The target is homoserine dehydrogenase from Peptoniphilus, an enzyme of amino acid biosynthesis, and the sequence used here may be just one domain of it. The site is a stretch of loops and helical turns, rich in charged side chains with a few hydrophobic ones among them. The binder is an antibody Fv, with residues numbered sequentially along each chain. All structures and binding outcomes here are computed predictions, not laboratory measurements.

Target sequence: MRIGIIGYGNVGKAFVKLLKIKNKYLETLGINPILTYVLDSKGGIYNSNGIDFDNVIISESLKSNELYDKKINFDFLMSNKDIDVLME

Starting antibody: VH: QVQLKESGPGLVQPSQTLSLTCTVSGFSLTDNSVNWVRQATGRGLEWMGGVYSKNLTLYNSALKSRLTITRDTSKSQVFLKMHSLQSEDTATYYCARYNKAKNSNYYAMDAWGQGTTVTVSS VL: DIQMTQSPASLSASLGETVTIECRASEDDDERFAWYQQKPGKSPQLLIYNAKNLETGVPSRFSGSGSGTQYSLKINSLQSEDVASYFCQHKWNRGYTFGGGTKLELK

Here is the predicted structure of the unmutated complex.
């Protein structure tokens, strides 16, 4: 299941941490969560192979992540859909 | 206290595979990205690639077909393997750190190894 | 891929002069830009990050400026220890690109 996140505030950060903690449990239910997008108001990160949960959690801000690009926004996500579920 | 040190053979033959090791200390590979950069004598710097997380390794498109970069976080080591060496691969090879845990908007390599010189002989 | 054009390739200047080195990126990418100094026989050292911020220990006679695709490194009151090669670097979401370098020499 390929997941995109819109917004990387307190709720968005908590959701990524929850995916990390519950990842093993979700796999036992047949759900393999793959985080492909994380967007903030000014840009975002995208990885078709999946974003490492720890890599995004450890970044002080989303902008400091190596994959960050202001061109990876909501319009980019909608034109290059690589998600099954979009969380806001 | 932050240190990076490159090690490997100084002399290799054409068509062989280069294997280099970057040993780091004073920082964690889980919190930091490590890049390989090379420089032919009297020439500019060329970014080769870097390992940034367990599922994120980026490569210079010109080298991608023959280059593999890996890491062992428990040994504090980053590895470079490049096959099909040619004479134009003669260079000094550096490893350099991007510190992800520092203030935001750091997009620079703030610590460099001393470099290791590799000569590709005929 | 982002291309970097750095000029001049070499530069001769006298002590006390002000010099400027230019870099142009092929695309605008939010000031993700750095400058490095490489003294003869040494590894590169970070000089300026985020286009305009001096790294710890860098003398205030160095300054960086620019935005969008055009960036500059300025050295005020050139000193003998500033004899080095200088490289700009751009970070983009698929990697890094260095400029071709500028070799600074004293007249």
């Amino acid at each position: 299941m390929r997941i995109g996140i819109i917004g990387y505030g307190n709720v968005g950060k908590a959701f990524v941490k929850l995916l990390k903690i519950k990842n093993k449990y979700l796999e036992t239910l047949g759900i393999n969560p793959i985080l492909t997008y994380v967007l903030d108001s000014k840009g975002g990160i995208y990885n078709s192979n999946g974003i490492d949960f720890d890599n995004v959690i450890i970044s002080e801000s989303l902008k400091s992540n190596e994959l960050y690009d202001k061109k990876i926004n909501f319009d980019f996500l909608m034109s290059n859909k690589d998600i099954d579920v979009l969380m806001e | 206290q932050v240190q990076l040190k490159e090690s490997g053979p100084g002399l290799v033959q054409p068509s062989q595979t280069l294997s280099l090791t970057c040993t780091v200390s004073g920082f964690s590979l889980t919190d930091n990205s490590v890049n390989w950069v090379r420089q032919a004598t009297g020439r500019g710097l060329e970014w080769m690639g870097g390992v940034y997380s367990k599922n994120l390794t980026l490569y210079n498109s010109a080298l991608k077909s023959r280059l593999t970069i890996t890491r062992d976080t428990s040994k504090s080591q980053v590895f470079l393997k490049m096959h099909s060496l040619q004479s134009e691969d003669t260079a000094t090879y550096y490893c350099a750190r991007y510190n992800k845990a520092k203030n935001s908007n750091y997009y620079a390599m703030d610590a460099w190894g001393q470099g290791t010189t590799v000569t590709v002989s005929s | 891929d982002i291309q970097m054009t750095q000029s001049p390739a070499s530069l001769s200047a006298s002590l006390g002069e002000t010099v400027t080195i230019e870099c142009r990126a092929s695309e605008d990418d939010d000031e993700r830009f750095a400058w490095y100094q490489q003294k003869p026989g040494k590894s590169p050292q970070l000089l300026i990050y985020n286009a305009k911020n001096l790294e710890t220990g860098v003398p205030s006679r160095f300054s960086g400026s620019g935005s969008g695709t055009q960036y500059s490194l300025k050295i005020n009151s050139l000193q003998s220890e500033d004899v080095a090669s200088y490289f700009c670097q751009h970070k983009w979401n698929r990697g890094y690109t260095f400029g071709g370098g500028t070799k600074l020499e004293l007249k």

At the start, the heavy-chain loops reach from the target's D52 past I58 to E66 and L67, while the light-chain loops meet the target from K63 to K71. Each variant is built on the running best and compared with it.

## Two aromatic rings

What happens with heavy-chain K54->Y + light-chain R32->F? The variant ranks lower. Heavy-chain K54 had rested against the target's D52, and light-chain R32 had donated a hydrogen bond to the backbone of the target's Y68. With both replaced, no reliable pose emerges. Phenylalanine cannot make that bond, and losing positive charges may hurt near acidic residues, but the two replacements cannot be judged separately.

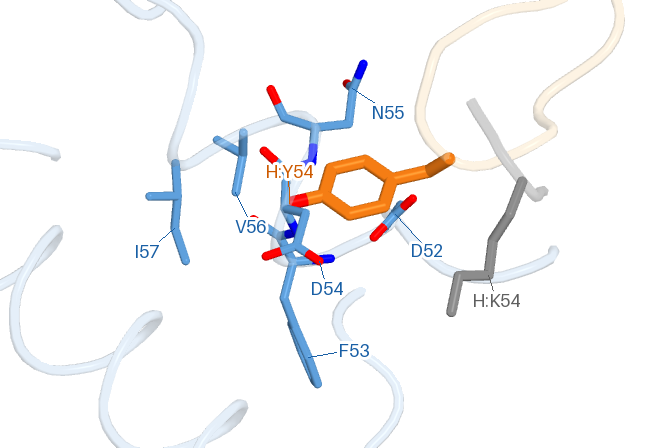
Heavy-chain K54->Y, laid onto the earlier pose, is shown by target residues D52 to I57, with the old side chain gray, the new one orange and the target's residues blue. Dashes in these pictures mark polar contacts in a single prediction; the text counts only contacts that most of the models share.

## An amide and a charge reversal

How does heavy-chain S33->N + light-chain D28->R fare? It ranks lower than the running best. The serine had hydrogen-bonded to the target's E66, and the aspartate had formed a salt bridge with the target's K70. The variant cannot be placed with confidence. Arginine might repel K70, or asparagine might crowd E66.

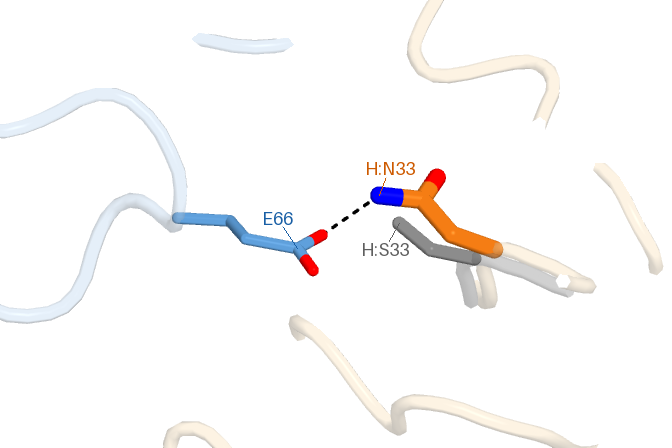
Heavy-chain S33->N is shown with the target's E66.

## Glycine in CDR-L1

What does light-chain D28->G do? The rank stays about the same, and the replacement is not kept. Glycine gives up the salt bridge to the target's K70, and the one between light-chain D30 and the target's K63 goes too. These pairs seem to contribute little, perhaps because water competes well for surface charges.

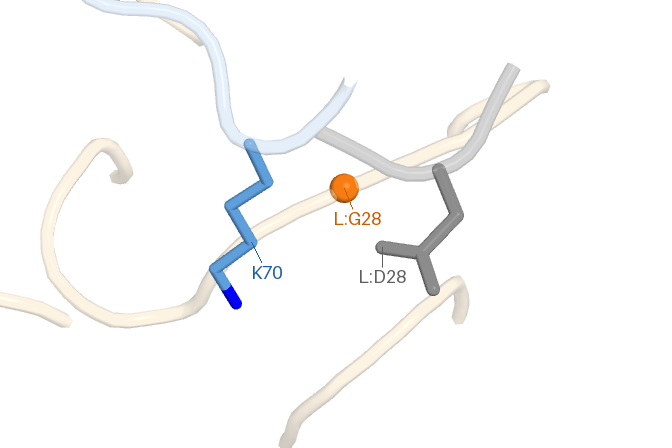
Light-chain D28->G is shown with the target's K70.

## Tyrosine in CDR-L3

Does light-chain N93->Y suit the site? This variant ranks lower. The asparagine had lain against the target's L67 and D69, with a hydrogen bond to D69. Tyrosine leaves the pose uncertain, so the cause is unclear, though a compact amide may follow this target loop more easily than a large ring.

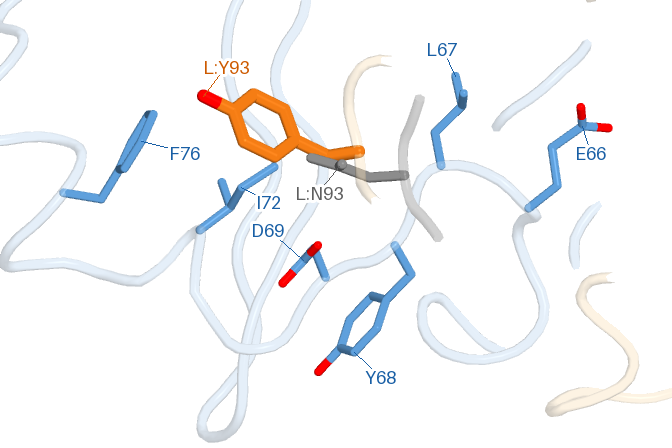
Light-chain N93->Y is shown with the target's E66 to D69, I72 and F76.

## Tryptophan in CDR-H1

What comes of heavy-chain S33->W? It ranks lower. A small hydroxyl that bonded to the target's E66 becomes a bulky indole, and the prediction no longer settles on a pose. Both variants that enlarge this serine lose ground, which suggests limited room.

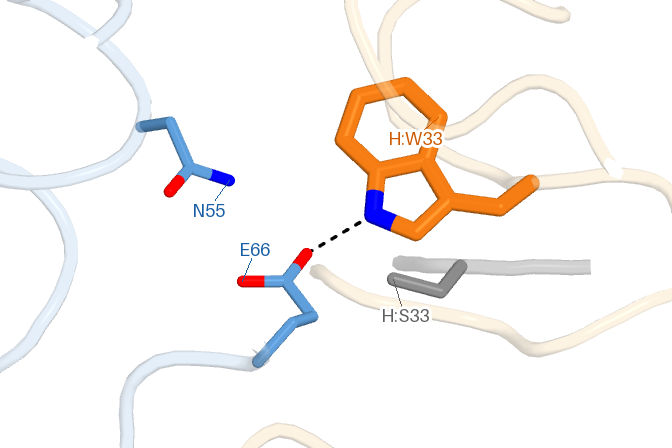
Heavy-chain S33->W is shown with the target's N55 and E66.

## Leucine in CDR-H2

How does heavy-chain S53->L compare? It ranks far higher and becomes the running best. Serine had touched the target's D52 and N55. Leucine instead leans on the target's I58, while its backbone hydrogen-bonds to the target's N55. Next door, heavy-chain K54 now lies along the target's D54, N55 and I58.

Some hydrogen bonds disappear, including those from heavy-chain S33 to the target's E66 and from heavy-chain Y98 to the backbone of the target's S64. Covering a hydrophobic isoleucine on this polar surface appears to be worth more than they were.

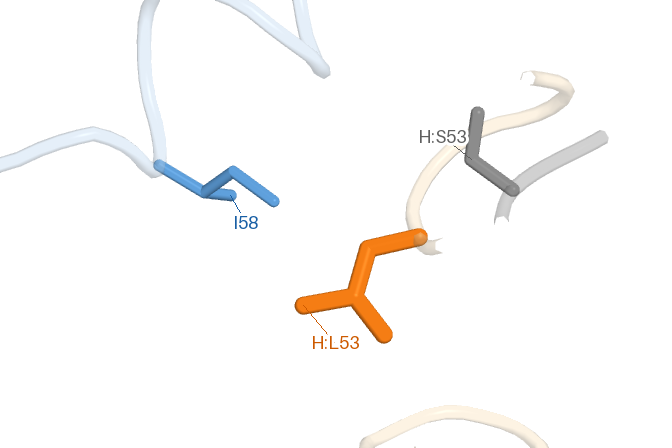
Heavy-chain S53->L is shown with the target's I58, with the old binder laid onto the new pose.

## A ring swap in CDR-H2

What about heavy-chain Y52->W? The variant ranks far lower. Tyrosine had sat against the target's E66, whereas tryptophan yields no trustworthy pose. The wider double ring may not fit the same space.

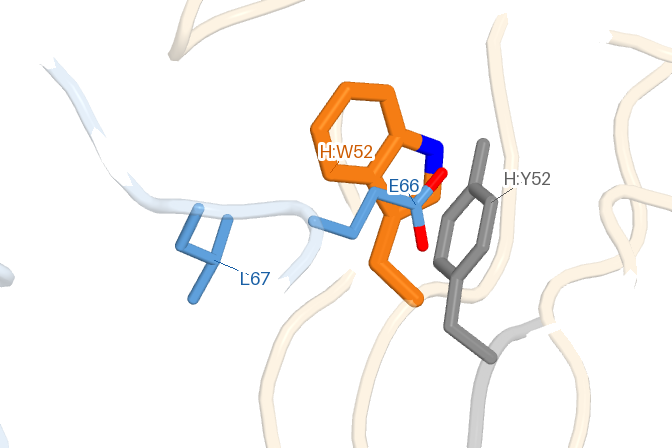
Heavy-chain Y52->W is shown with the target's E66 and L67.

## Both third loops

What follows from heavy-chain K102->P + light-chain W92->S? The pair ranks far higher, and both replacements are carried forward. Lysine had no lasting contact with the target, but proline presses against the target's I58 and makes a backbone hydrogen bond to the target's S64. Neighboring heavy-chain N103 now bonds to the target backbone at I58 and E60, while heavy-chain Y52 leaves the target's E66.

Light-chain position 92 only grazes the target's E66, before and after. The contacts suggest that proline shapes CDR-H3 to fit, but the serine may share the credit.

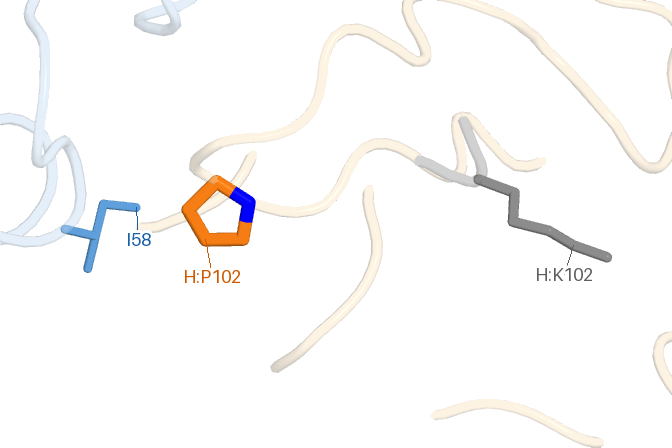
Heavy-chain K102->P is shown with the target's I58, with the old binder laid onto the new pose.

## Phenylalanine at the edge

Where does heavy-chain L58->F land? Far lower in the ranking. The leucine had only brushed the target's L67, yet phenylalanine leaves no dependable pose. So faint a contact does not explain a drop this large.

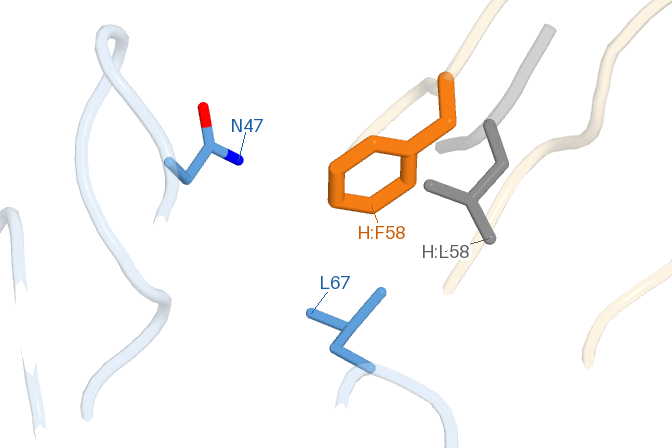
Heavy-chain L58->F is shown with the target's N47 and L67.

## Glycine with tyrosine

What is the effect of heavy-chain K54->G + light-chain N93->Y? The variant ranks far lower. Glycine abandons the lysine's contacts with the target's D54, N55 and I58, and just skims the target's D52. Tyrosine trades the asparagine's contact with the target's L67 for I72 and F76, staying against D69 and bonding to it through its own backbone.

The pose shifts, breaking the hydrogen bonds from heavy-chain N55 to the target's D52 and from heavy-chain Y98 to the target's E66. Reaching new hydrophobic residues apparently does not offset these losses, and either replacement could be responsible.

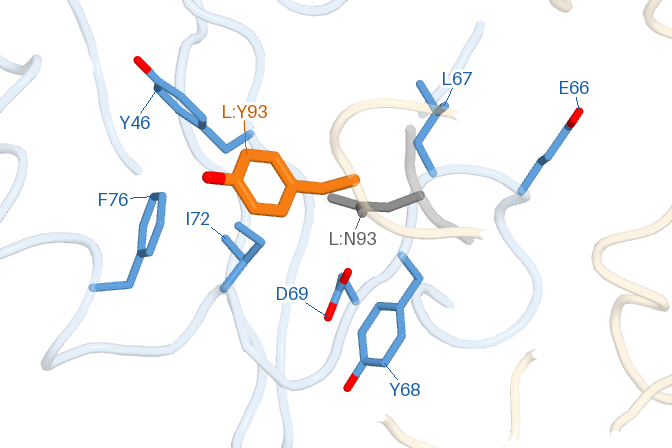
Light-chain N93->Y is shown with the target's Y46, E66 to D69, I72 and F76.

## From amide to acid

What does heavy-chain N55->D bring? It ranks far lower. Asparagine had hydrogen-bonded to the target's D52, but aspartate holds no steady contact. It is similar in size, yet lacks a side-chain donor and probably repels D52. Heavy-chain P102 and N103 also lose their hold on the target's I58.

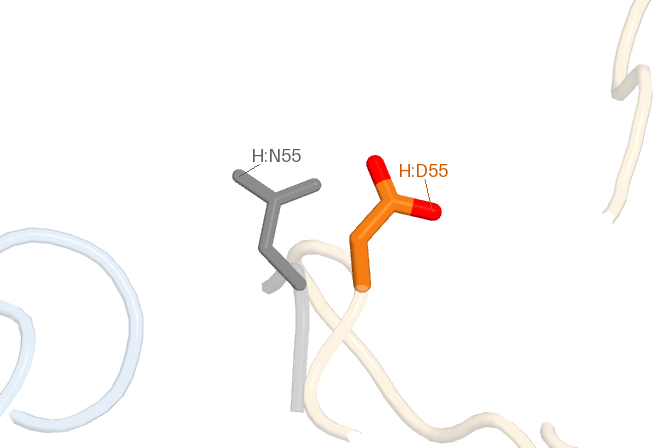
Heavy-chain N55->D is shown with the old binder laid onto the new pose and no target residue close enough to draw.

## Tryptophan in CDR-H3

Is there a place for heavy-chain N103->W? This variant ranks far lower. The asparagine had hydrogen-bonded to the target's S64 and to the backbone of I58 and E60. Tryptophan keeps none of this and finds no steady partner. A small amide that can both donate and accept seems well matched to this turn of the target.

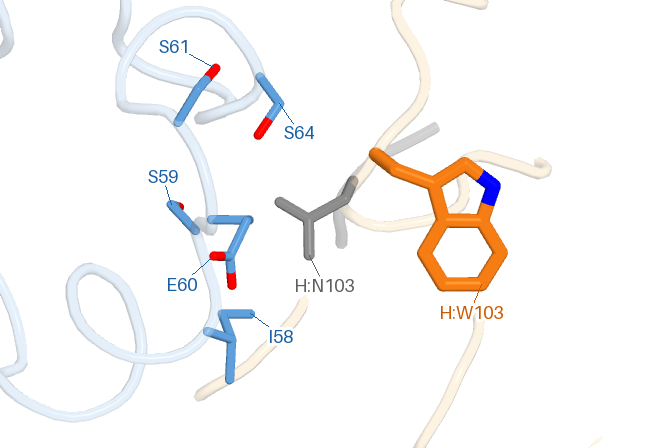
Heavy-chain N103->W is shown with the target's I58 to S61 and S64.

## Histidine in CDR-L3

How does light-chain Y96->H do? It ranks higher and is the new running best. Tyrosine had scarcely reached the target's E66, and histidine makes no steady target contact. Heavy-chain Y52 returns to the target's E66, while heavy-chain Y107 loses a bond to the backbone of the target's S64. The smaller ring may let nearby residues settle, but the contacts do not clearly explain the gain.

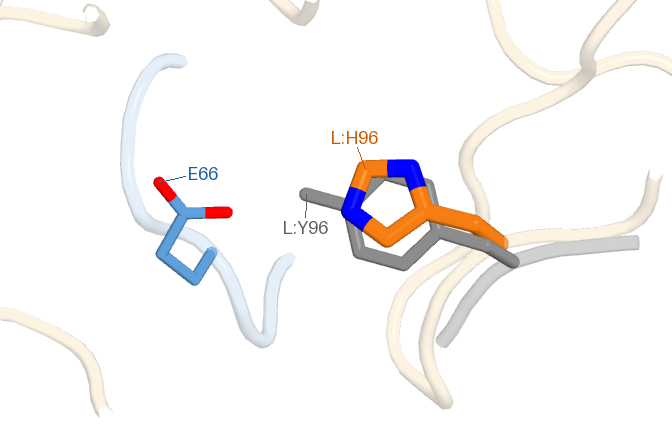
Light-chain Y96->H is shown with the target's E66.

## Valine in CDR-H3

What happens with heavy-chain P102->V? The variant ranks far lower. Proline's contacts with the target's I58 and S64 vanish, and valine makes no lasting ones. Heavy-chain N103 loses its bond to the target's I58 backbone, and light-chain R94 its salt bridge to the target's D69. Since valine is also small and hydrophobic, proline's restraint on the backbone is probably what matters.

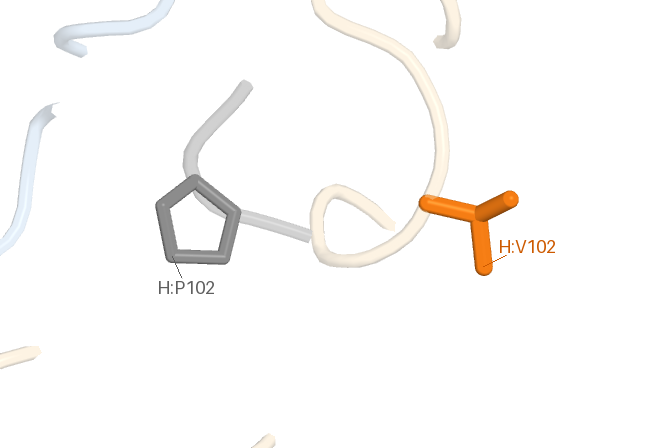
Heavy-chain P102->V is shown with the old binder laid onto the new pose and no target residue close enough to draw.

## An aliphatic swap in CDR-H2

How does heavy-chain Y52->L turn out? It ranks far lower. Leucine keeps tyrosine's contact with the target's E66 and adds L67. However, heavy-chain L56 comes away from the target's E66, and heavy-chain Y98 loses its hydrogen bond there. With both leucine and tryptophan ranking far lower, tyrosine's particular shape may help arrange the residues around E66.

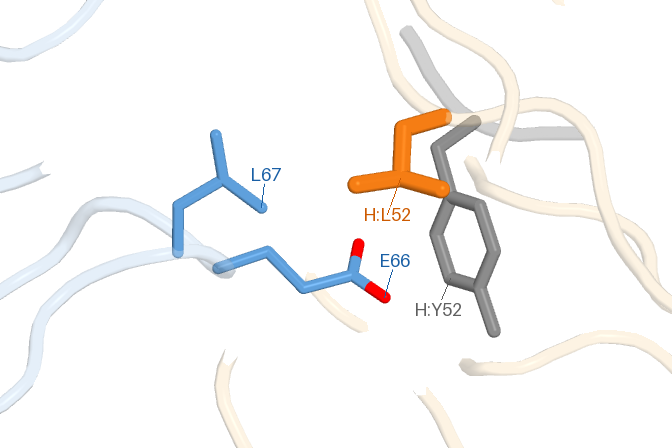
Heavy-chain Y52->L is shown with the target's E66 and L67.

## The resulting design

The overall best carries heavy-chain S53->L + K102->P and light-chain W92->S + Y96->H. It ranks far higher than the start, with a confidently predicted interface.

Final antibody: VH: QVQLKESGPGLVQPSQTLSLTCTVSGFSLTDNSVNWVRQATGRGLEWMGGVYLKNLTLYNSALKSRLTITRDTSKSQVFLKMHSLQSEDTATYYCARYNKAPNSNYYAMDAWGQGTTVTVSS VL: DIQMTQSPASLSASLGETVTIECRASEDDDERFAWYQQKPGKSPQLLIYNAKNLETGVPSRFSGSGSGTQYSLKINSLQSEDVASYFCQHKSNRGHTFGGGTKLELK

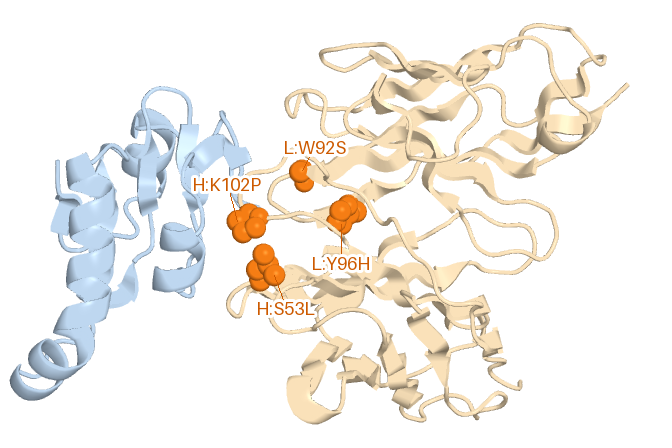
The final complex shows the target in pale blue and the binder in pale orange, with side chains that differ from the start as orange spheres.

The predictions favor covering the target's I58 with heavy-chain L53 and a rigid P102, with the long side chain of K54 alongside. They favor small, neutral amides nearby: heavy-chain N55 for the target's D52, and heavy-chain N103 for its I58 to S64 turn.

The target's E66 is the other focus, held by heavy-chain Y52, L56 and Y98 and a salt bridge from light-chain K91, with histidine preferred to tyrosine at light-chain 96. Light-chain N93 follows the target's L67 to D69, and light-chain R94 pairs with D69. The salt bridge to the target's K70 looks dispensable.

The predictions argue against an acid facing the target's D52, valine in place of the proline, or leucine at heavy-chain 52. They also disfavor added aromatic bulk at heavy-chain 33, 52, 58 and 103 and at light-chain 93.